A binder for this site on the urease accessory protein UreE, from Nostoc sp., faces a mixed chemical problem. The site's strands present hydrophobic side chains and backbone groups available for hydrogen bonding, while nearby loops carry both acidic and basic residues. The binder has to cover the nonpolar surface without leaving buried polar groups unpaired. Here it is a nanobody of 126 residues, numbered sequentially along its chain.

Target: MLTLTQLVTPNPDVAITLTLFLTAEERCRSRHRFETEDGQVVFLRLPRGTLLQDGDILQDETNGNLIRIAAKPEPVLTAVAQTQLLLMRAAYHLGNRHVPVEITPTYLRLSPDTVLRTMLEHMGLEITAEILPFQPELGAYGHHHPH

Starting nanobody: EVQLVESGGGLVQPGGSLRLSCAASGFTFSSVNMYWVRQAPGKGLEWVATITKDGGEKYYVDSVKGRFTISRDNAKKSLYLQMNSLRAEDTAVYYCARFSDFIPDYPKNLDYALYRGQGTLVTVSS

Folding the sequences together gives this model.
Amino acid sequence: MLTLTQLVTPNPDVAITLTLFLTAEERCRSRHRFETEDGQVVFLRLPRGTLLQDGDILQDETNGNLIRIAAKPEPVLTAVAQTQLLLMRAAYHLGNRHVPVEITPTYLRLSPDTVLRTMLEHMGLEITAEILPFQPELGAYGHHHPH
Amino acid sequence: EVQLVESGGGLVQPGGSLRLSCAASGFTFSSVNMYWVRQAPGKGLEWVATITKDGGEKYYVDSVKGRFTISRDNAKKSLYLQMNSLRAEDTAVYYCARFSDFIPDYPKNLDYALYRGQGTLVTVSS
Repeated sequence: MLTLTQLVTPNPDVAITLTLFLTAEERCRSRHRFETEDGQVVFLRLPRGTLLQDGDILQDETNGNLIRIAAKPEPVLTAVAQTQLLLMRAAYHLGNRHVPVEITPTYLRLSPDTVLRTMLEHMGLEITAEILPFQPELGAYGHHHPH
Repeated sequence: EVQLVESGGGLVQPGGSLRLSCAASGFTFSSVNMYWVRQAPGKGLEWVATITKDGGEKYYVDSVKGRFTISRDNAKKSLYLQMNSLRAEDTAVYYCARFSDFIPDYPKNLDYALYRGQGTLVTVSS
């Protein structure tokens, strides 16, 4: 059982005890109890609104051990477009629907959704279903809180 | 001791079908999500499909979607992959796997997060 209470500053000379893989949704749960696929109970007890990213280091309150957070590979849709303008338009429409989106100059990425896939394909984007780490934009969308 | 034993691989012509099976033991099978992964000759490990612990959700990479079906039988502690319309690019060693959410620090890639069996070879000749 782990109780992770503190986000710490990365120090390349300090040994990390374990890497914990969390999905994008799990990384948004600053105060949450969950059971891993290994059957381990983990408590996140971070300040409310804390958003975890790949590479963040947390400290376990019991042992003081350092735990690295990694983005867990998960089902995603990757969208590419012939033009950057089309990619920008797709990001706008996804954002308008409060969809968590990973945004890059060359692709967008989102959680699997048949309706959204159909919409994006009708707009002219090429969509591929993959199992990859997912790091959606953290800014305006905050806690992956769909309205 | 955790054990995963894959079977059902073999040689098949393009367009053919195979059904892979995986017998699981040494852990509570019904409590974990399960995965099929594959490794083509000279290539890295590729996720193929995943199924949730209760069988309620199934996900596939696009290259196999519509052709492959993942399933599980929790009473028999068994995982399956039905492979239809096989193509030469499906040639690979197929592994039944479970994901480990915790690993000792370093390294951080997919290969170290998976517990898998020895695999079963699928060859699609053309």

In the starting model, the nanobody's CDR3 loop pairs with the target backbone at T17, T19 and F21, while its framework and CDR2 cover target P73, P75 and I131. All structures are computed rather than measured, and each outcome comes from comparing predicted interfaces.

## Variant 1: D101L

The binder receives D101L in CDR3, and the predicted outcome is a large decline in binding. The aspartate forms a salt bridge with target K72 and hydrogen bonds to the backbone of target E37, while its own backbone pairs with target F21. Leucine yields no reliable pose. Its side chain can make neither polar interaction, which probably outweighs any relief from removing a negative charge beside E37.

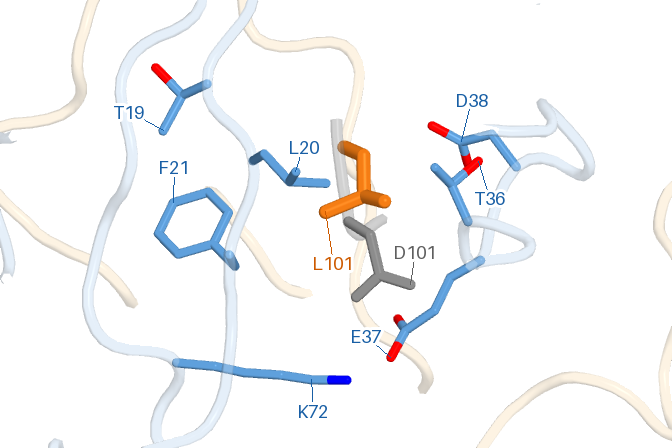
D101L is shown with the old side chain in gray, the new one in orange, and target residues including F21, E37 and K72 in blue. Only one of the repeated predictions is pictured each time, with dashes for its possible hydrogen bonds; the text counts only contacts that most of the models share.

## Variant 2: F102S

In the model, F102S in CDR3 seems to help binding. Phenylalanine lies against a largely hydrophobic patch formed by target L2, L18, L20, T36, Q40 and V42, of which serine touches only L18. The pose also shifts: binder Y35 and V37 reach target I131, while binder Y59 leaves target P75 and P112. The ring may therefore hold the nanobody in a less favorable position despite its extensive contacts. This variant becomes the running best.

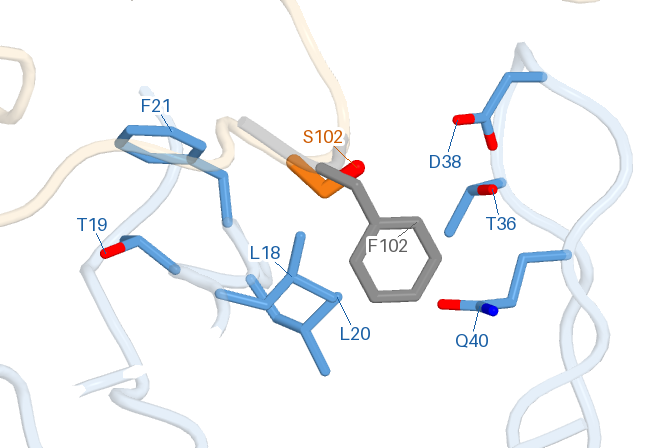
F102S is shown beside target L18, L20, T36 and Q40.

## Variant 3: F99L

The F99L variant's affinity is estimated to be far lower than that of the running best. This CDR3 phenylalanine rests on target P73 and I131, and leucine keeps both contacts while adding target K72. The contacts do not explain the loss, although a flat ring may suit the proline surface better than a branched chain.

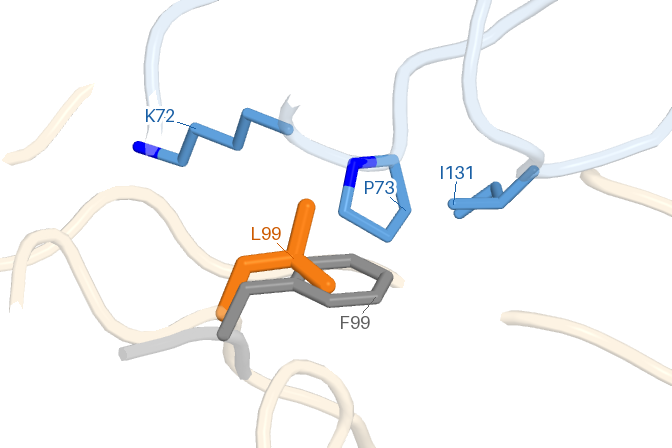
F99L is shown with target K72, P73 and I131.

## Variant 4: Y106F

Introduced into the running best, Y106F produces a loss in predicted binding. The CDR3 tyrosine touches target I16 and R68 and hydrogen bonds to the arginine. Phenylalanine, which lacks the hydroxyl, retains only the packing against R68. In this pose, the hydrogen bond plausibly helps hold the ring in place.

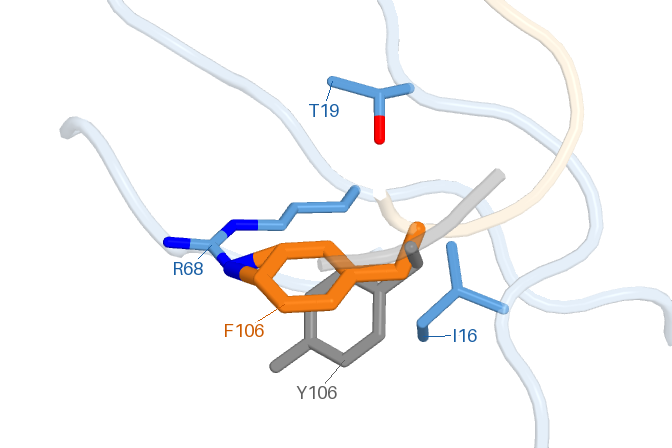
Y106F is shown with target I16, T19 and R68.

## Variant 5: D101Y

On this prediction, D101Y would make binding much weaker. In the running best, the aspartate touches target T36 and hydrogen bonds to the target backbone at F21 and E37. The tyrosine variant cannot be placed with confidence, so its contacts are unknown. A bulky ring may be hard to accommodate where a short polar group meets the target's loop.

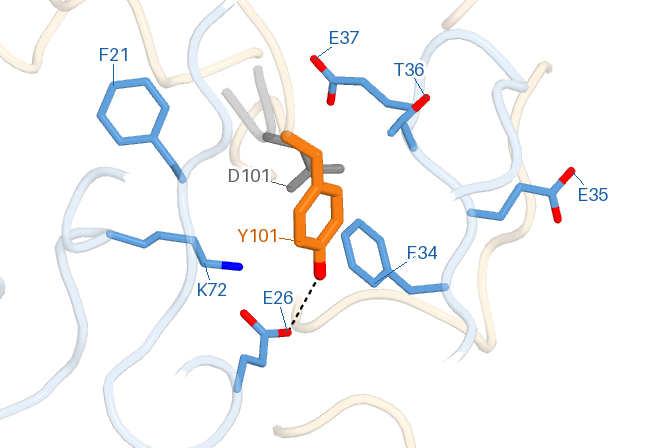
D101Y is shown among target F21, E26, T36, E37 and K72.

## Variant 6: S100D

The mutation S100D is made in CDR3, and the computed result is a steep decline in binding. Serine only grazes target F21, E37 and K72, and the aspartate variant has no dependable pose. Repulsion is a reasonable inference, since the new carboxylate would sit next to binder D101 and near target E37.

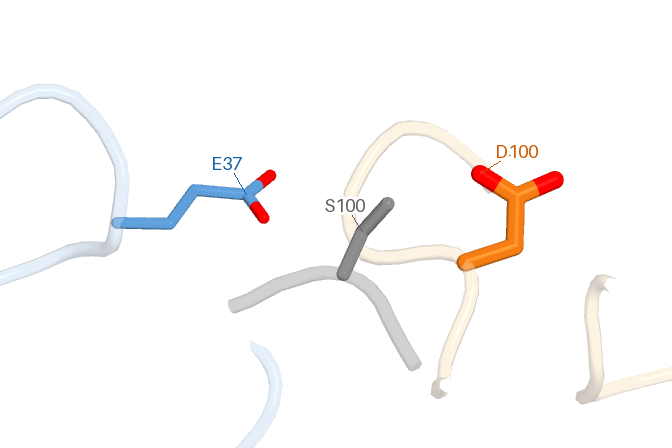
S100D is shown near target E37, with the variant laid onto the earlier design's pose.

## Variant 7: N33D

N33D, in CDR1, appears to help binding in the model. Neither asparagine nor aspartate makes a consistent contact with the target, so the effect is presumably indirect. Elsewhere, binder T50 and Y59 replace Y35 against target P75, binder V2 replaces V32 against target E37, and binder V37 leaves target I131. These exchanges offer no clear explanation for the gain. N33D joins F102S in the running best.

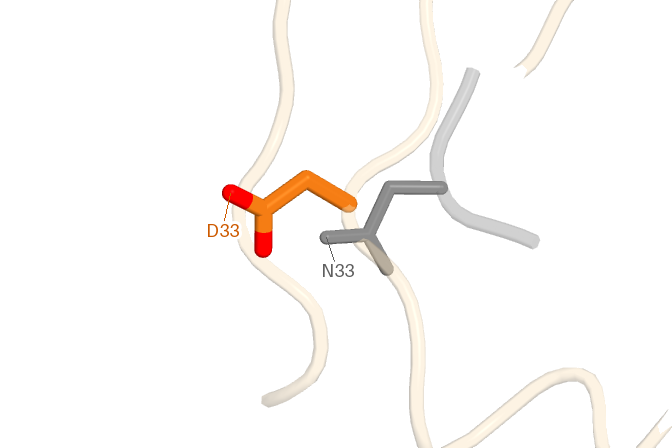
N33D is shown with no target residue close enough to be drawn.

## Variant 8: D101Y

With N33D now present, the D101Y variant's affinity is estimated to be far below that of the running best. Tyrosine keeps the main-chain hydrogen bonds to target F21 and E37, touches target L22 and hydrogen bonds to target E26. However, it gives up the aspartate's salt bridge with target K72 and its side-chain bond to the E37 backbone. The new contacts apparently cannot replace those of the carboxylate.

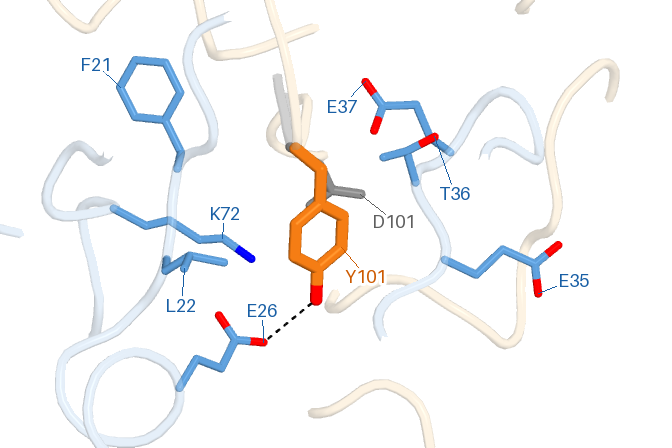
D101Y is shown among target F21, L22, E26, E37 and K72.

## Variant 9: Y106W

Placed in the running best, Y106W produces essentially no net change in predicted binding. Tyrosine now lies against target I16 and R68 without its earlier hydrogen bond, whereas tryptophan merely brushes I16. Since losing that packing costs so little, this side chain probably contributes little in the current pose. Tyrosine is retained.

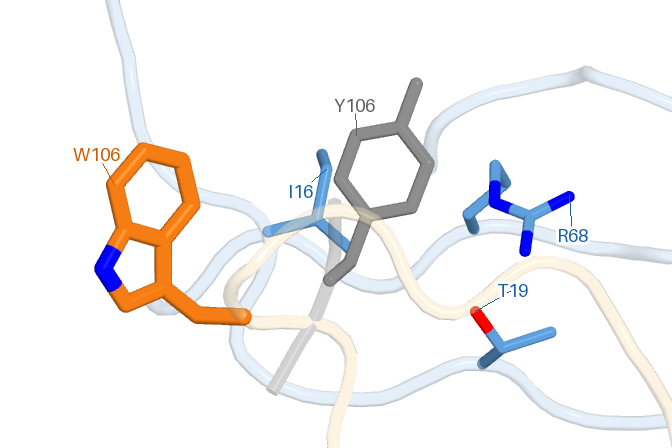
Y106W is shown with target I16, T19 and R68.

## Variant 10: P104A

By this prediction, P104A would leave binding about the same. Proline and alanine both make only glancing contact with target T17 and L18. Proline restricts the backbone, but CDR3 does not seem to depend on that restraint here. The running best is unchanged.

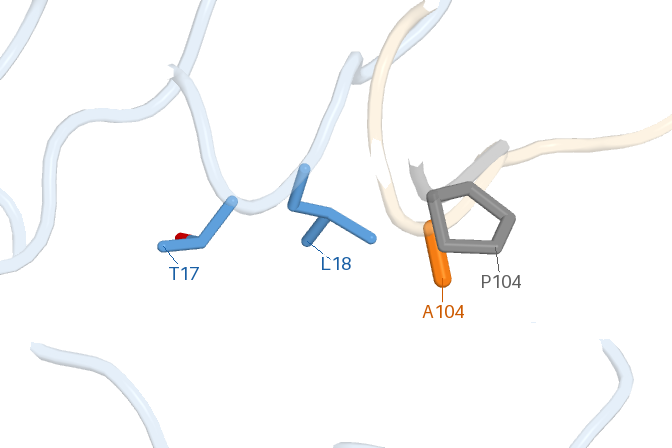
P104A is shown beside target T17 and L18.

## Variant 11: T50I

The binder is given T50I in CDR2, and the modelled outcome is a large drop in binding. Threonine touches target P75, while isoleucine reaches both P75 and I131. Other contacts rearrange: binder F99 trades target I131 for F21 and K72, and binder W47 loses target A129. The larger side chain may disturb its neighbors, but the contacts alone do not account for so large a drop.

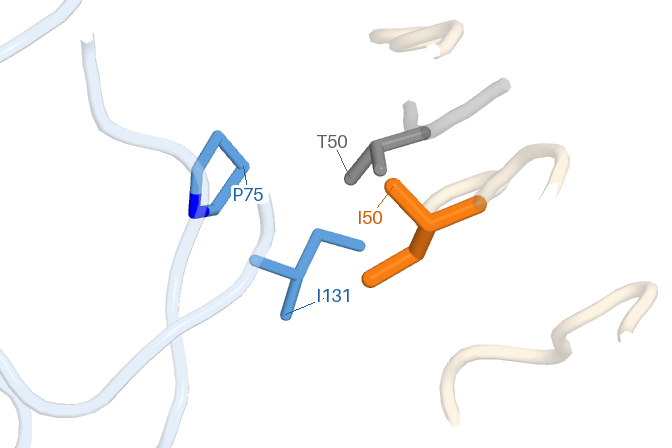
T50I is shown with target P75 and I131.

## Variant 12: Y112K

Y112K, in CDR3, seems to hurt predicted binding. Tyrosine packs against target F21 and P73, whereas lysine finds no stable partner. Binder A113 picks up contact with F21, but binder T50 loses target P75. An aromatic ring probably covers these nonpolar target residues better than a flexible, charged chain does.

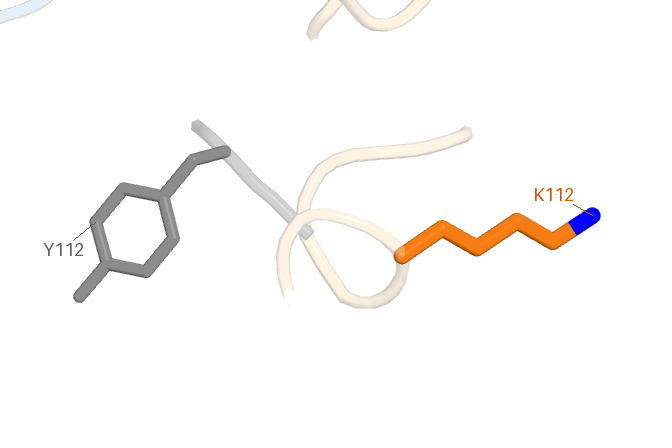
Y112K is shown with the old binder laid onto the new pose and no target residue near enough to be drawn.

## Variant 13: S102Y

The estimated affinity of the S102Y variant is much lower than that of the running best. Serine now touches target L18 and T36. Tyrosine instead lies against target L20, T36 and D38 and hydrogen bonds to D38, while binder Y115 loses its hydrogen bond to target E37. Together with the earlier preference for serine over phenylalanine, this suggests that an aromatic ring fits poorly here, even when it finds a polar partner.

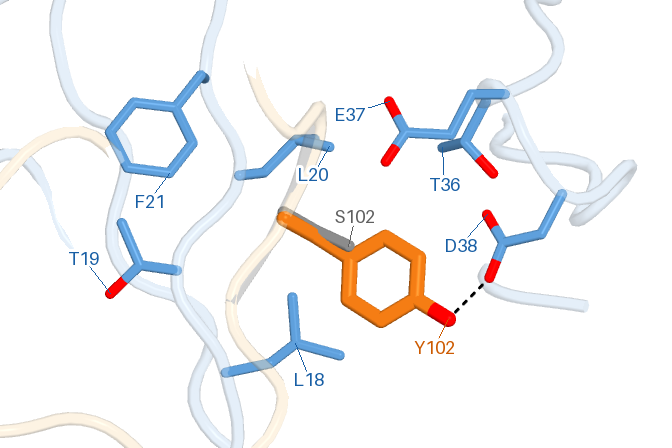
S102Y is shown among target L18, L20, T36 and D38.

## Variant 14: Y106F

Introduced into the running best that now carries N33D, Y106F produces no appreciable change in computed binding. Phenylalanine loses the packing against target R68, but keeps contact with target I16 and gains a backbone hydrogen bond to it. Unlike in variant 4, the tyrosine has no hydrogen bond to R68 to lose, which may explain why the same mutation fares differently. Tyrosine stays.

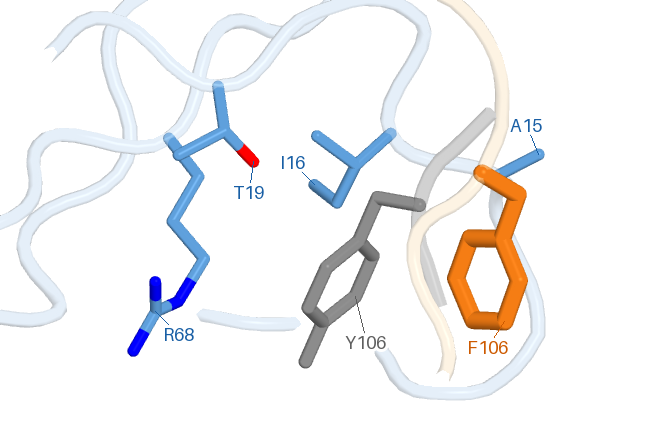
Y106F is shown with target A15, I16, T19 and R68.

## Variant 15: S102L

On this prediction, S102L would make binding stronger. Where serine touches target L18 and T36, leucine nestles against target L2, L18 and L20. Among other shifts, binder W47 regains target P73 and binder T50 regains target I131. Leucine plausibly buries hydrophobic surface that serine cannot reach, without the rigid bulk of phenylalanine or tyrosine. The mutation is carried forward.

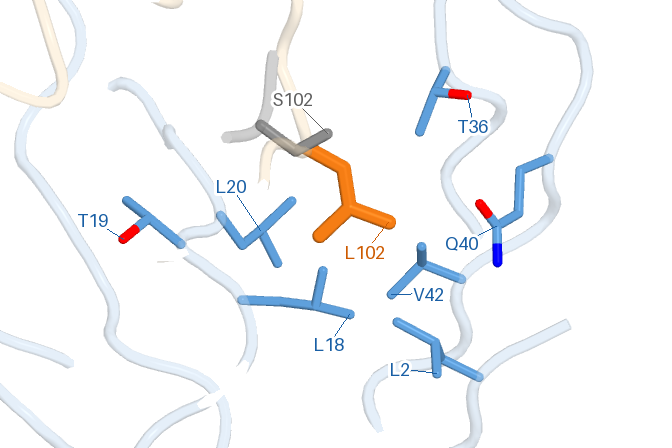
S102L is shown among target L2, L18, L20, T36 and V42.

## What the target wants from a binder

The best design overall differs from the start by N33D and F102L. It is predicted to bind far better, and its interface is modelled with confidence.

Final nanobody: EVQLVESGGGLVQPGGSLRLSCAASGFTFSSVDMYWVRQAPGKGLEWVATITKDGGEKYYVDSVKGRFTISRDNAKKSLYLQMNSLRAEDTAVYYCARFSDLIPDYPKNLDYALYRGQGTLVTVSS

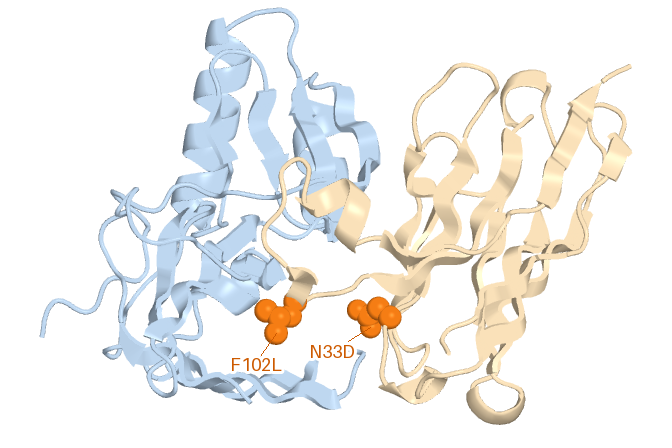
The final complex is shown with the target in pale blue, the binder in pale orange, and the side chains introduced by N33D and F102L as orange spheres.

The predictions favor a CDR3 whose backbone, at D101, I103 and D105, pairs with target F21, T19 and T17. Salt bridges flank this pairing, joining binder R98, D101 and D105 to target D38, K72 and R68, respectively. Alongside, binder W47, T50, Y59 and V61 cover the surface around target P73, P75 and I131, and binder D62 pairs with target R117. Of these binder positions, only 50 and 101 are tested by mutation.

Among the binder side chains compared, the models prefer aspartate at 101, leucine at 102 against the target's leucine cluster, and aromatic rings at 99 and 112. They also favor serine at 100, threonine at 50 and, for reasons that remain unclear, aspartate at 33. Position 104 tolerates alanine, and 106 tolerates other aromatics once N33D is present. The predictions argue against replacing the carboxylate at 101 with leucine or tyrosine, and against a ring at 102, an acid at 100, leucine at 99, isoleucine at 50 or lysine at 112.